Mutating a minibinder against a CHRD domain-containing protein

The target is a CHRD domain-containing protein from a Chloroflexota bacterium, and the binder is a 77-residue miniprotein.

Target sequence: MVTPVHAPPPAAMVPMTAVFAIRPSSAGGAGGSVSVTLSGGTAHYHLVVTGLRPGSTHAIHDHLGSCAAAGSSNHLTVLAVPTASPAGVITVDTSVRAVDAGSGRIVIVYATANATVISGCADL

Starting binder: MKYKVSILAASPSFTKEELKKYKKEVLELAKKYGFKGVGSKKIVVDGIEFNFYYDDSTIIALFFPKNGVVVIELKKQ

The predicted pose of the binder on its target:
């Protein structure tokens, strides 16, 4: 196998982006959106989380599973543990290795910095 | 009051024209209600529940039209 002498350069990868709703797990829970951009082996997450107490800190995790069974879903990574603005809003930009989501993939927003009580969840 | 209006996130099924219409509606609601200080408010218009979150510089609108999601930011200029 030899490299072609006049091959055109590889086309730039066009990012594929999907946007998912973060839905409150109970009245007064966290809402928002998760935008996922896939490029190569990387998943870029852009999160906008709303309905938070100003200045509160929230663990936000990536899990395998569904929001219907979020409490028994399998942890993949900690996306962030950010603090809400005075408007009660968090924005996060983070990249993780793209993982096979054959059993479904979710983003969980926890009620505090402890990853125990779920406040909001997005099915990806 | 002048606002810089941005789409922070929107389901890809929405057309540019639909998003332009949502931007206009959110802007009109923000002007009507003012949203002063730090707070939040739910406003229902034509069956759509607009969730507004705001502080002295920023208004965020979250709503779920047609089972999608739209997040709009208004930055107070």
């Amino acid at each position: 196998m030899v490299t072609p002498v006049h091959a055109p350069p590889p086309a730039a990868m066009v990012p594929m982006t999907a946007v998912f709703a973060i839905r409150p797990s109970s009245a007064g829970g966290a809402g928002g959106s998760v935008s996922v951009t896939l490029s190569g082996g990387t998943a870029h997450y852009h999160l906008v989380v709303t309905g938070l107490r100003p200045g509160s800190t929230h663990a936000i995790h990536d899990h395998l599973g569904s929001c219907a069974a979020a409490g028994s879903s399998n942890h993949l990574t900690v996306l962030a543990v950010p603090t809400a603005s005075p408007a009660g809003v968090i924005t996060v930009d983070t990249s993780v290795r793209a993982v096979d989501a054959g059993s479904g993939r979710i983003v969980i927003v926890y009620a505090t910095a402890n990853a125990t009580v779920i406040s909001g969840c997005a099915d990806l | 009051m002048k606002y810089k209006v941005s789409i922070l996130a929107a389901s890809p099924s929405f057309t540019k024209e639909e998003l332009k219409k949502y931007k206009k509606e959110v802007l009109e609601l923000a002007k009507k209600y003012g949203f002063k200080g730090v707070g939040s408010k739910k406003i229902v218009v034509d069956g759509i529940e607009f969730n507004f979150y705001y502080d002295d510089s920023t208004i965020i609108a979250l709503f779920f039209p047609k089972n999608g999601v739209v997040v709009i930011e208004l930055k107070k200029q």

The site spans target strand residues V19 to P24, G31 to S33, V48 and T50, along with loop residues G28, G51, L52, P54 and P86 to V89. Every structure and every verdict on binding here comes from computation, with nothing measured. Each design is compared with the baseline, the best design so far. The starting binder has no reliable modelled position on the target, so its residues cannot be assigned contacts.

The first design makes D55N in the binder's third strand. Predicted affinity decreases. The binder's placement stays uncertain, so removing this negative charge is not enough to settle it.

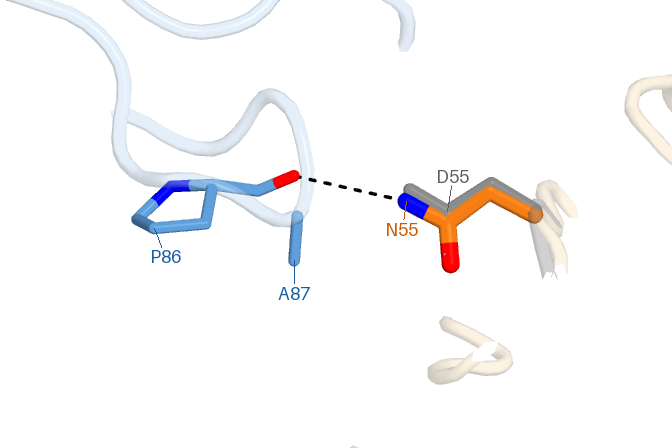
D55N near target P86 and A87, with the old binder laid onto the new pose; close-ups show the old side chain in gray, the new one in orange and target residues in blue. Each close-up shows one of several predicted models, with close polar atoms joined by dashes; the text counts only contacts that most of the models share.

Y53L/N67Q/V69M changes the third strand, a loop and the fifth strand together. It is a poorer predicted binder. No dependable pose emerges, and the three effects cannot be separated.

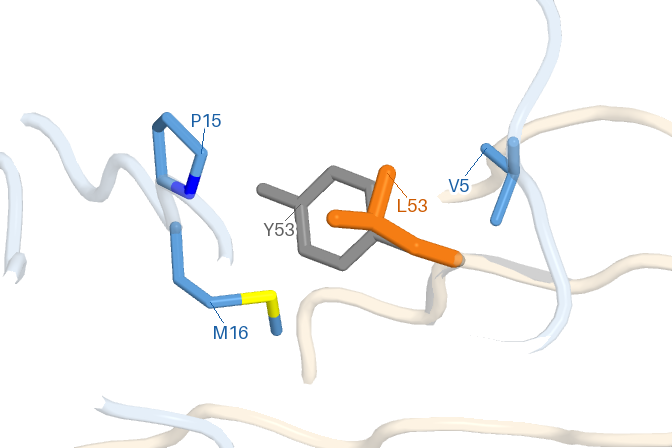
Y53L with target V5, P15 and M16, the old binder laid onto the new pose.

Y53I alone replaces the aromatic ring with a branched aliphatic side chain. This is predicted to destabilize the complex, though there is no trustworthy interface to show why.

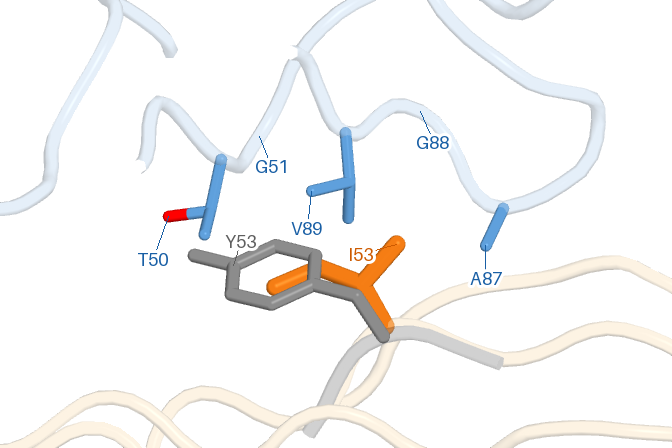
Y53I with target T50, G51 and A87 to V89.

I60S puts a small polar residue in the binder's fourth strand. It is expected to reduce affinity. The pose remains unresolved, but serine offers less nonpolar surface and generally favors strands less than isoleucine.

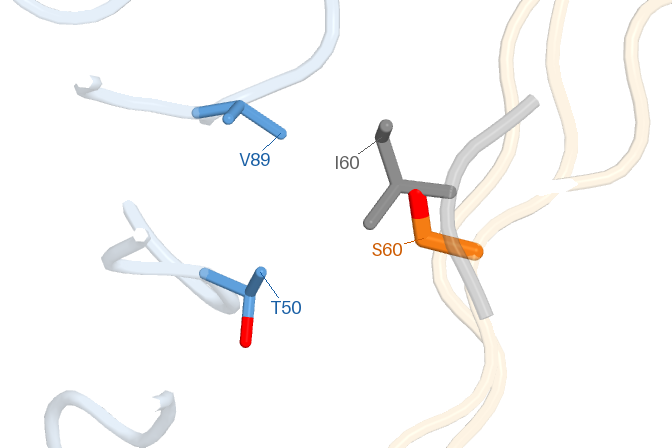
I60S with target T50 and V89.

V71A trims a side chain in the fifth strand. Predicted affinity falls, and the model still cannot place the binder with confidence.

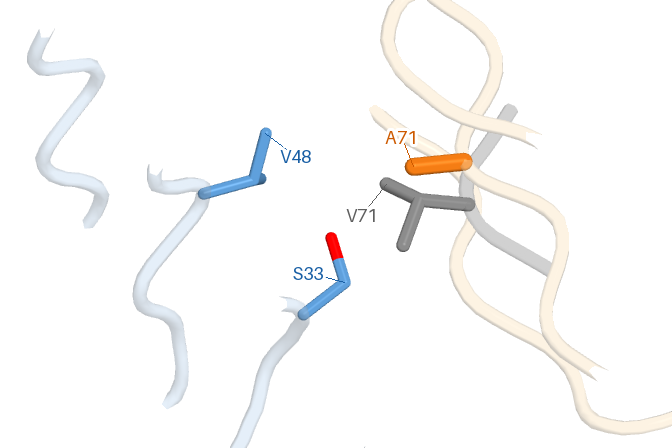
V71A with target S33 and V48.

S11F adds a large aromatic ring to a binder loop. The result is a poorer predicted binder, and the added hydrophobic surface yields no definite docking position.

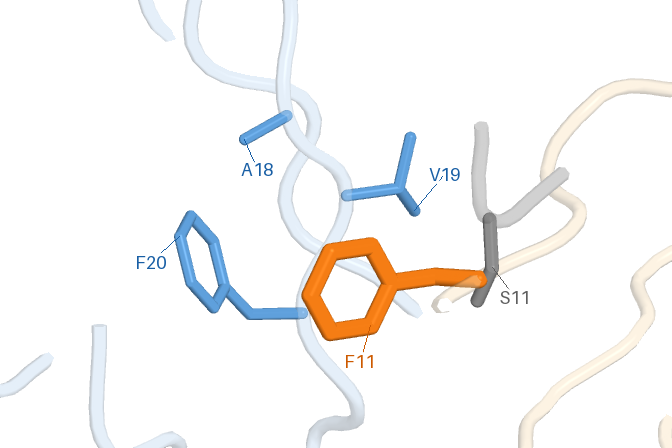
S11F with target A18, V19 and F20.

Y53E/Y54L/L62I removes two neighboring tyrosines, adds a charge and reshapes a fourth-strand side chain. Together they are predicted to destabilize the complex. With the pose still in doubt, none can be singled out.

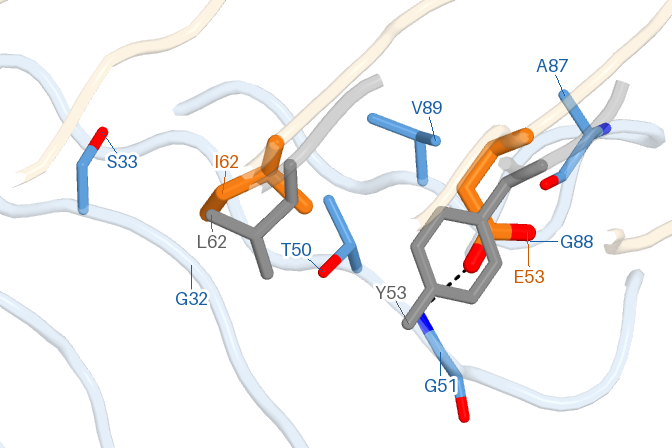
Y53E and L62I with target G32, S33, T50, G51 and A87 to V89.

V69A shortens another fifth-strand valine. This is expected to reduce affinity, again without reliable contacts to explain it.

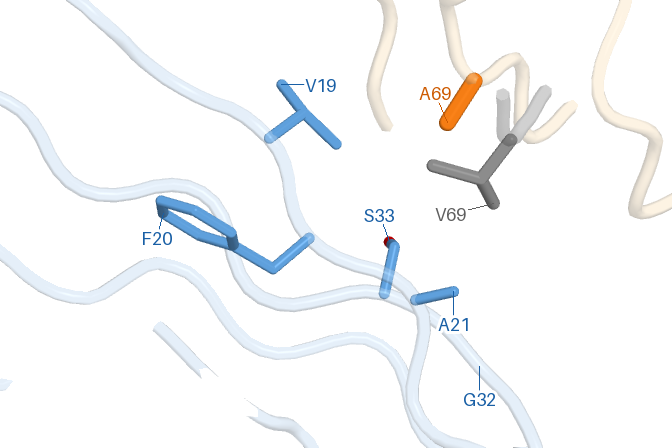
V69A with target V19 to A21, G32 and S33.

D55Y replaces the third-strand aspartate, which has no assignable partner, with an aromatic residue. Predicted affinity increases sharply, and this becomes the baseline. The binder now docks in a well-defined way, with Y55 lying against target P54, A87 and G88 and hydrogen bonding to the backbone of L52. Proline, alanine and glycine offer little charge but make a good resting place for a ring. That probably explains why tyrosine achieves what asparagine does not.

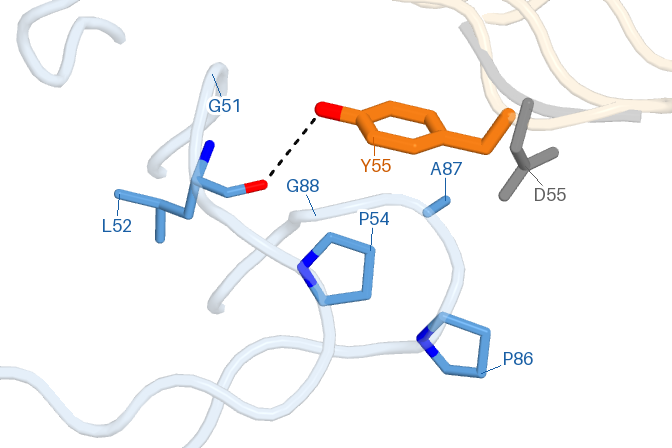
D55Y with target L52, P54, A87 and G88, the old binder laid onto the new pose.

G68E alters a binder loop glycine that has no consistent contact with the target. It is predicted to stabilize the complex and is carried forward. E68 makes no lasting contact either, but neighboring N67 gains hydrogen bonds to target R23, including through its own backbone. The benefit may be indirect: replacing glycine could restrain the loop, and a negative charge could suit the nearby arginine.

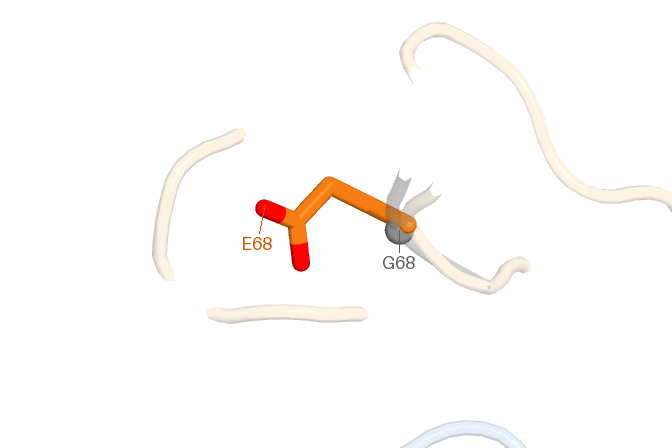
G68E, with no target residue close enough to be drawn.

F35L/S40R/F64Y changes two binder residues without steady target contacts, plus the loop residue F64, which rests on target A21, R23 and P24. The combination is a better predicted binder and becomes the baseline. L35 stays out of contact, and R40 only grazes target G28 and G51. Y64 packs against A21, I22 and R23 and hydrogen bonds to the I22 backbone, while binder Y55 loses its contact with G88. Adding a hydrogen bond while keeping the ring is a plausible source of the gain, but no design tests F64Y alone.

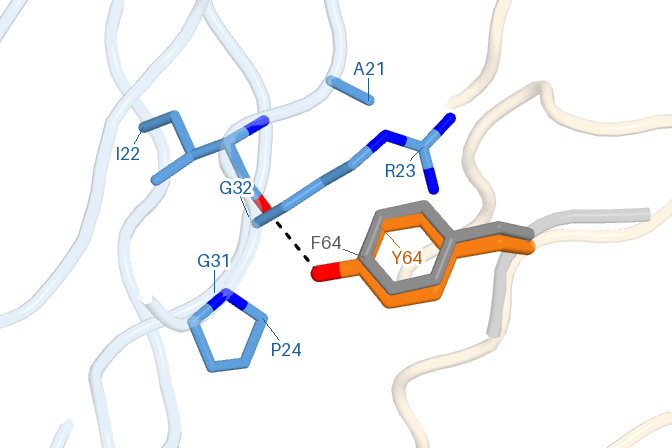
F64Y with target A21 to P24, G31 and G32.

V69Q replaces a binder valine that sits against target A21 and S33. Predicted affinity drops steeply, and the binder no longer has a well-defined pose. A compact, strand-favoring side chain seems to suit these small target residues. That fits the earlier predicted losses with alanine and, among other mutations, methionine, although those designs lack reliable poses.

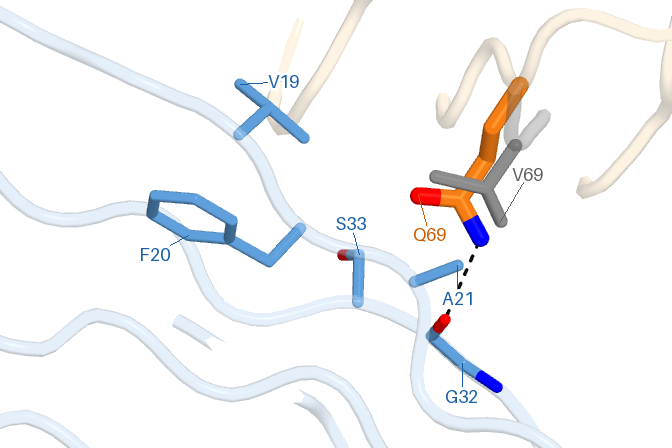
V69Q with target V19 to A21, G32 and S33.

P12A/L62A/Y64E changes three contacting binder residues. P12 touches target V19, L62 covers G31, and Y64 lies along A21 to R23 with its hydrogen bond to I22. The design is predicted to destabilize the complex severely, and the docking becomes uncertain. Lost packing is a likely cause, which placing a glutamate near R23 apparently cannot offset. Each mutation's share is unknown.

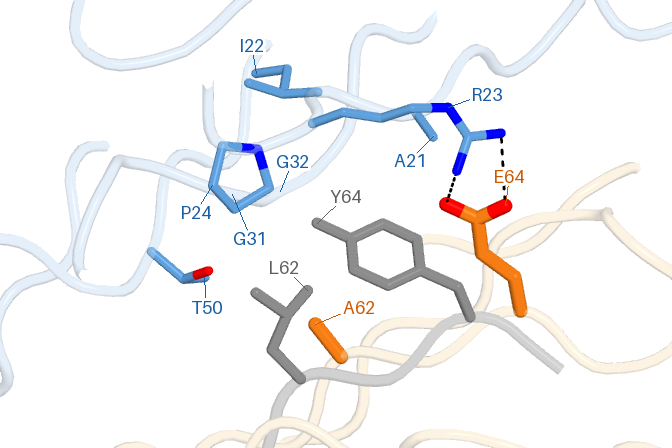
Y64E and L62A with target A21 to P24, G31, G32 and T50.

In Y53F/E68L/V71Q, the original Y53 packs against target G51, E68 brushes R23, and V71 lightly touches G32, V48 and T50. The design is a much poorer predicted binder. F53 and L68 keep their predecessors' contacts, while Q71 packs against G32 and V48 and hydrogen bonds to S33 and the V48 backbone. Elsewhere, binder Y55 regains G88 and L62 gains G32, but A9 loses V48 and I60 loses V89. Burying a polar amide and disturbing hydrophobic packing may cost more than the new bonds repay, though the lost hydroxyl and charge could also matter.

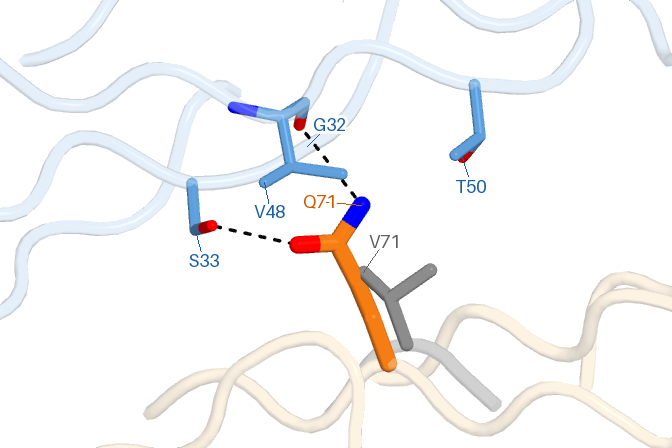
V71Q with target G32, S33, V48 and T50.

E73Q neutralizes a fifth-strand glutamate that has no persistent target contact. Predicted affinity decreases. Q73 has no such contact either, so the interface offers no direct explanation.

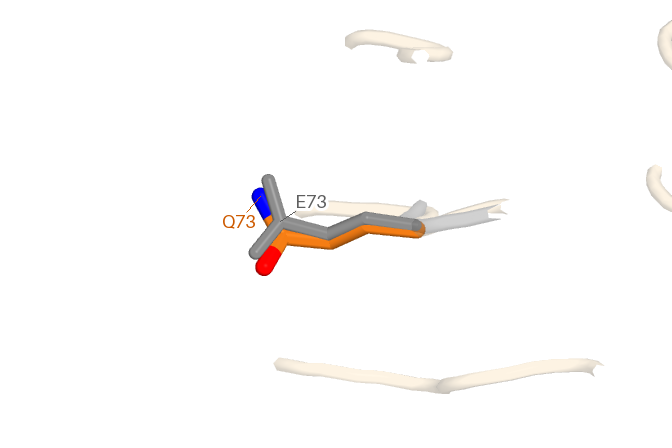
E73Q, with no target residue close enough to be drawn.

Y55N removes the ring that now rests on target P54 and A87. This is expected to reduce affinity greatly. N55 forms a hydrogen bond to the backbone of target P86 but loses that packing. Together with D55N and D55Y, this suggests that the position needs a broad packing surface more than a small polar group.

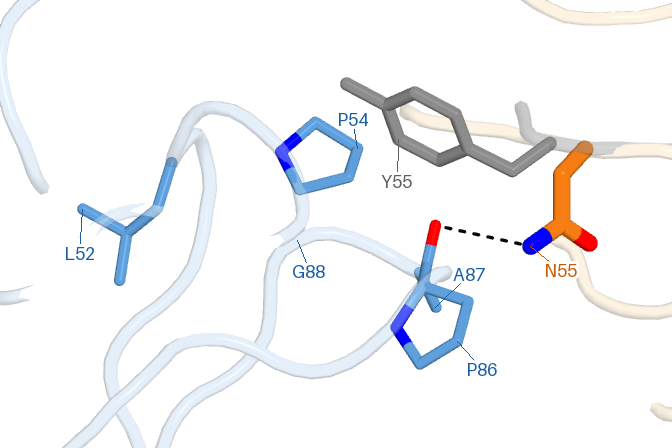
Y55N with target L52, P54 and P86 to G88.

The best design overall carries F35L/S40R/D55Y/F64Y/G68E. It is a far better predicted binder than the start, and its interface is modelled with confidence.

Final binder: MKYKVSILAASPSFTKEELKKYKKEVLELAKKYGLKGVGRKKIVVDGIEFNFYYYDSTIIALFYPKNEVVVIELKKQ

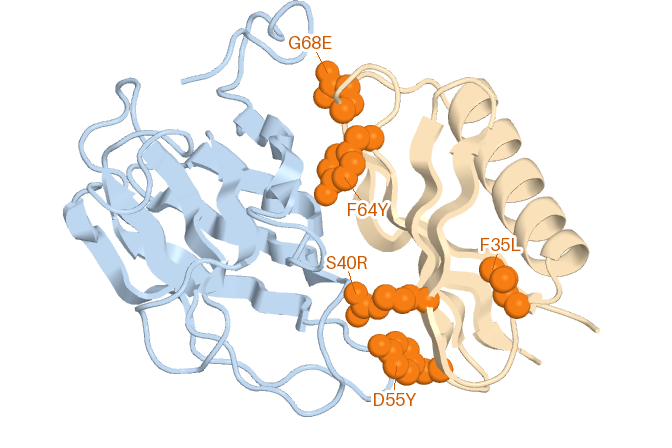
The whole final complex, with the target in pale blue, the binder in pale orange and side chains that differ from the start as orange spheres.

For this target, the predictions favor a largely nonpolar binder face with an aromatic residue at each of two patches. The clearest preference is for tyrosine at binder position 55, against target P54 and A87. Y64 covers target A21 to R23 and bonds to the I22 backbone, though its support comes from combined mutations. Nearby, N67 supplies hydrogen bonds to R23, and glutamate is favored over glycine at position 68.

Between these patches, the predictions favor compact valine at binder position 69, against target A21 and S33. The modelled interface also places binder I60 on T50 and V89, L62 on G31, Y53 on G51, T58 on A87, A9 on V48 and P12 on V19, although not all are tested individually. The predictions argue against small polar residues at binder positions 55 and 60, glutamine at 69, shrinking V69 or V71, neutralizing E73, and giving up nonpolar packing for extra hydrogen bonds.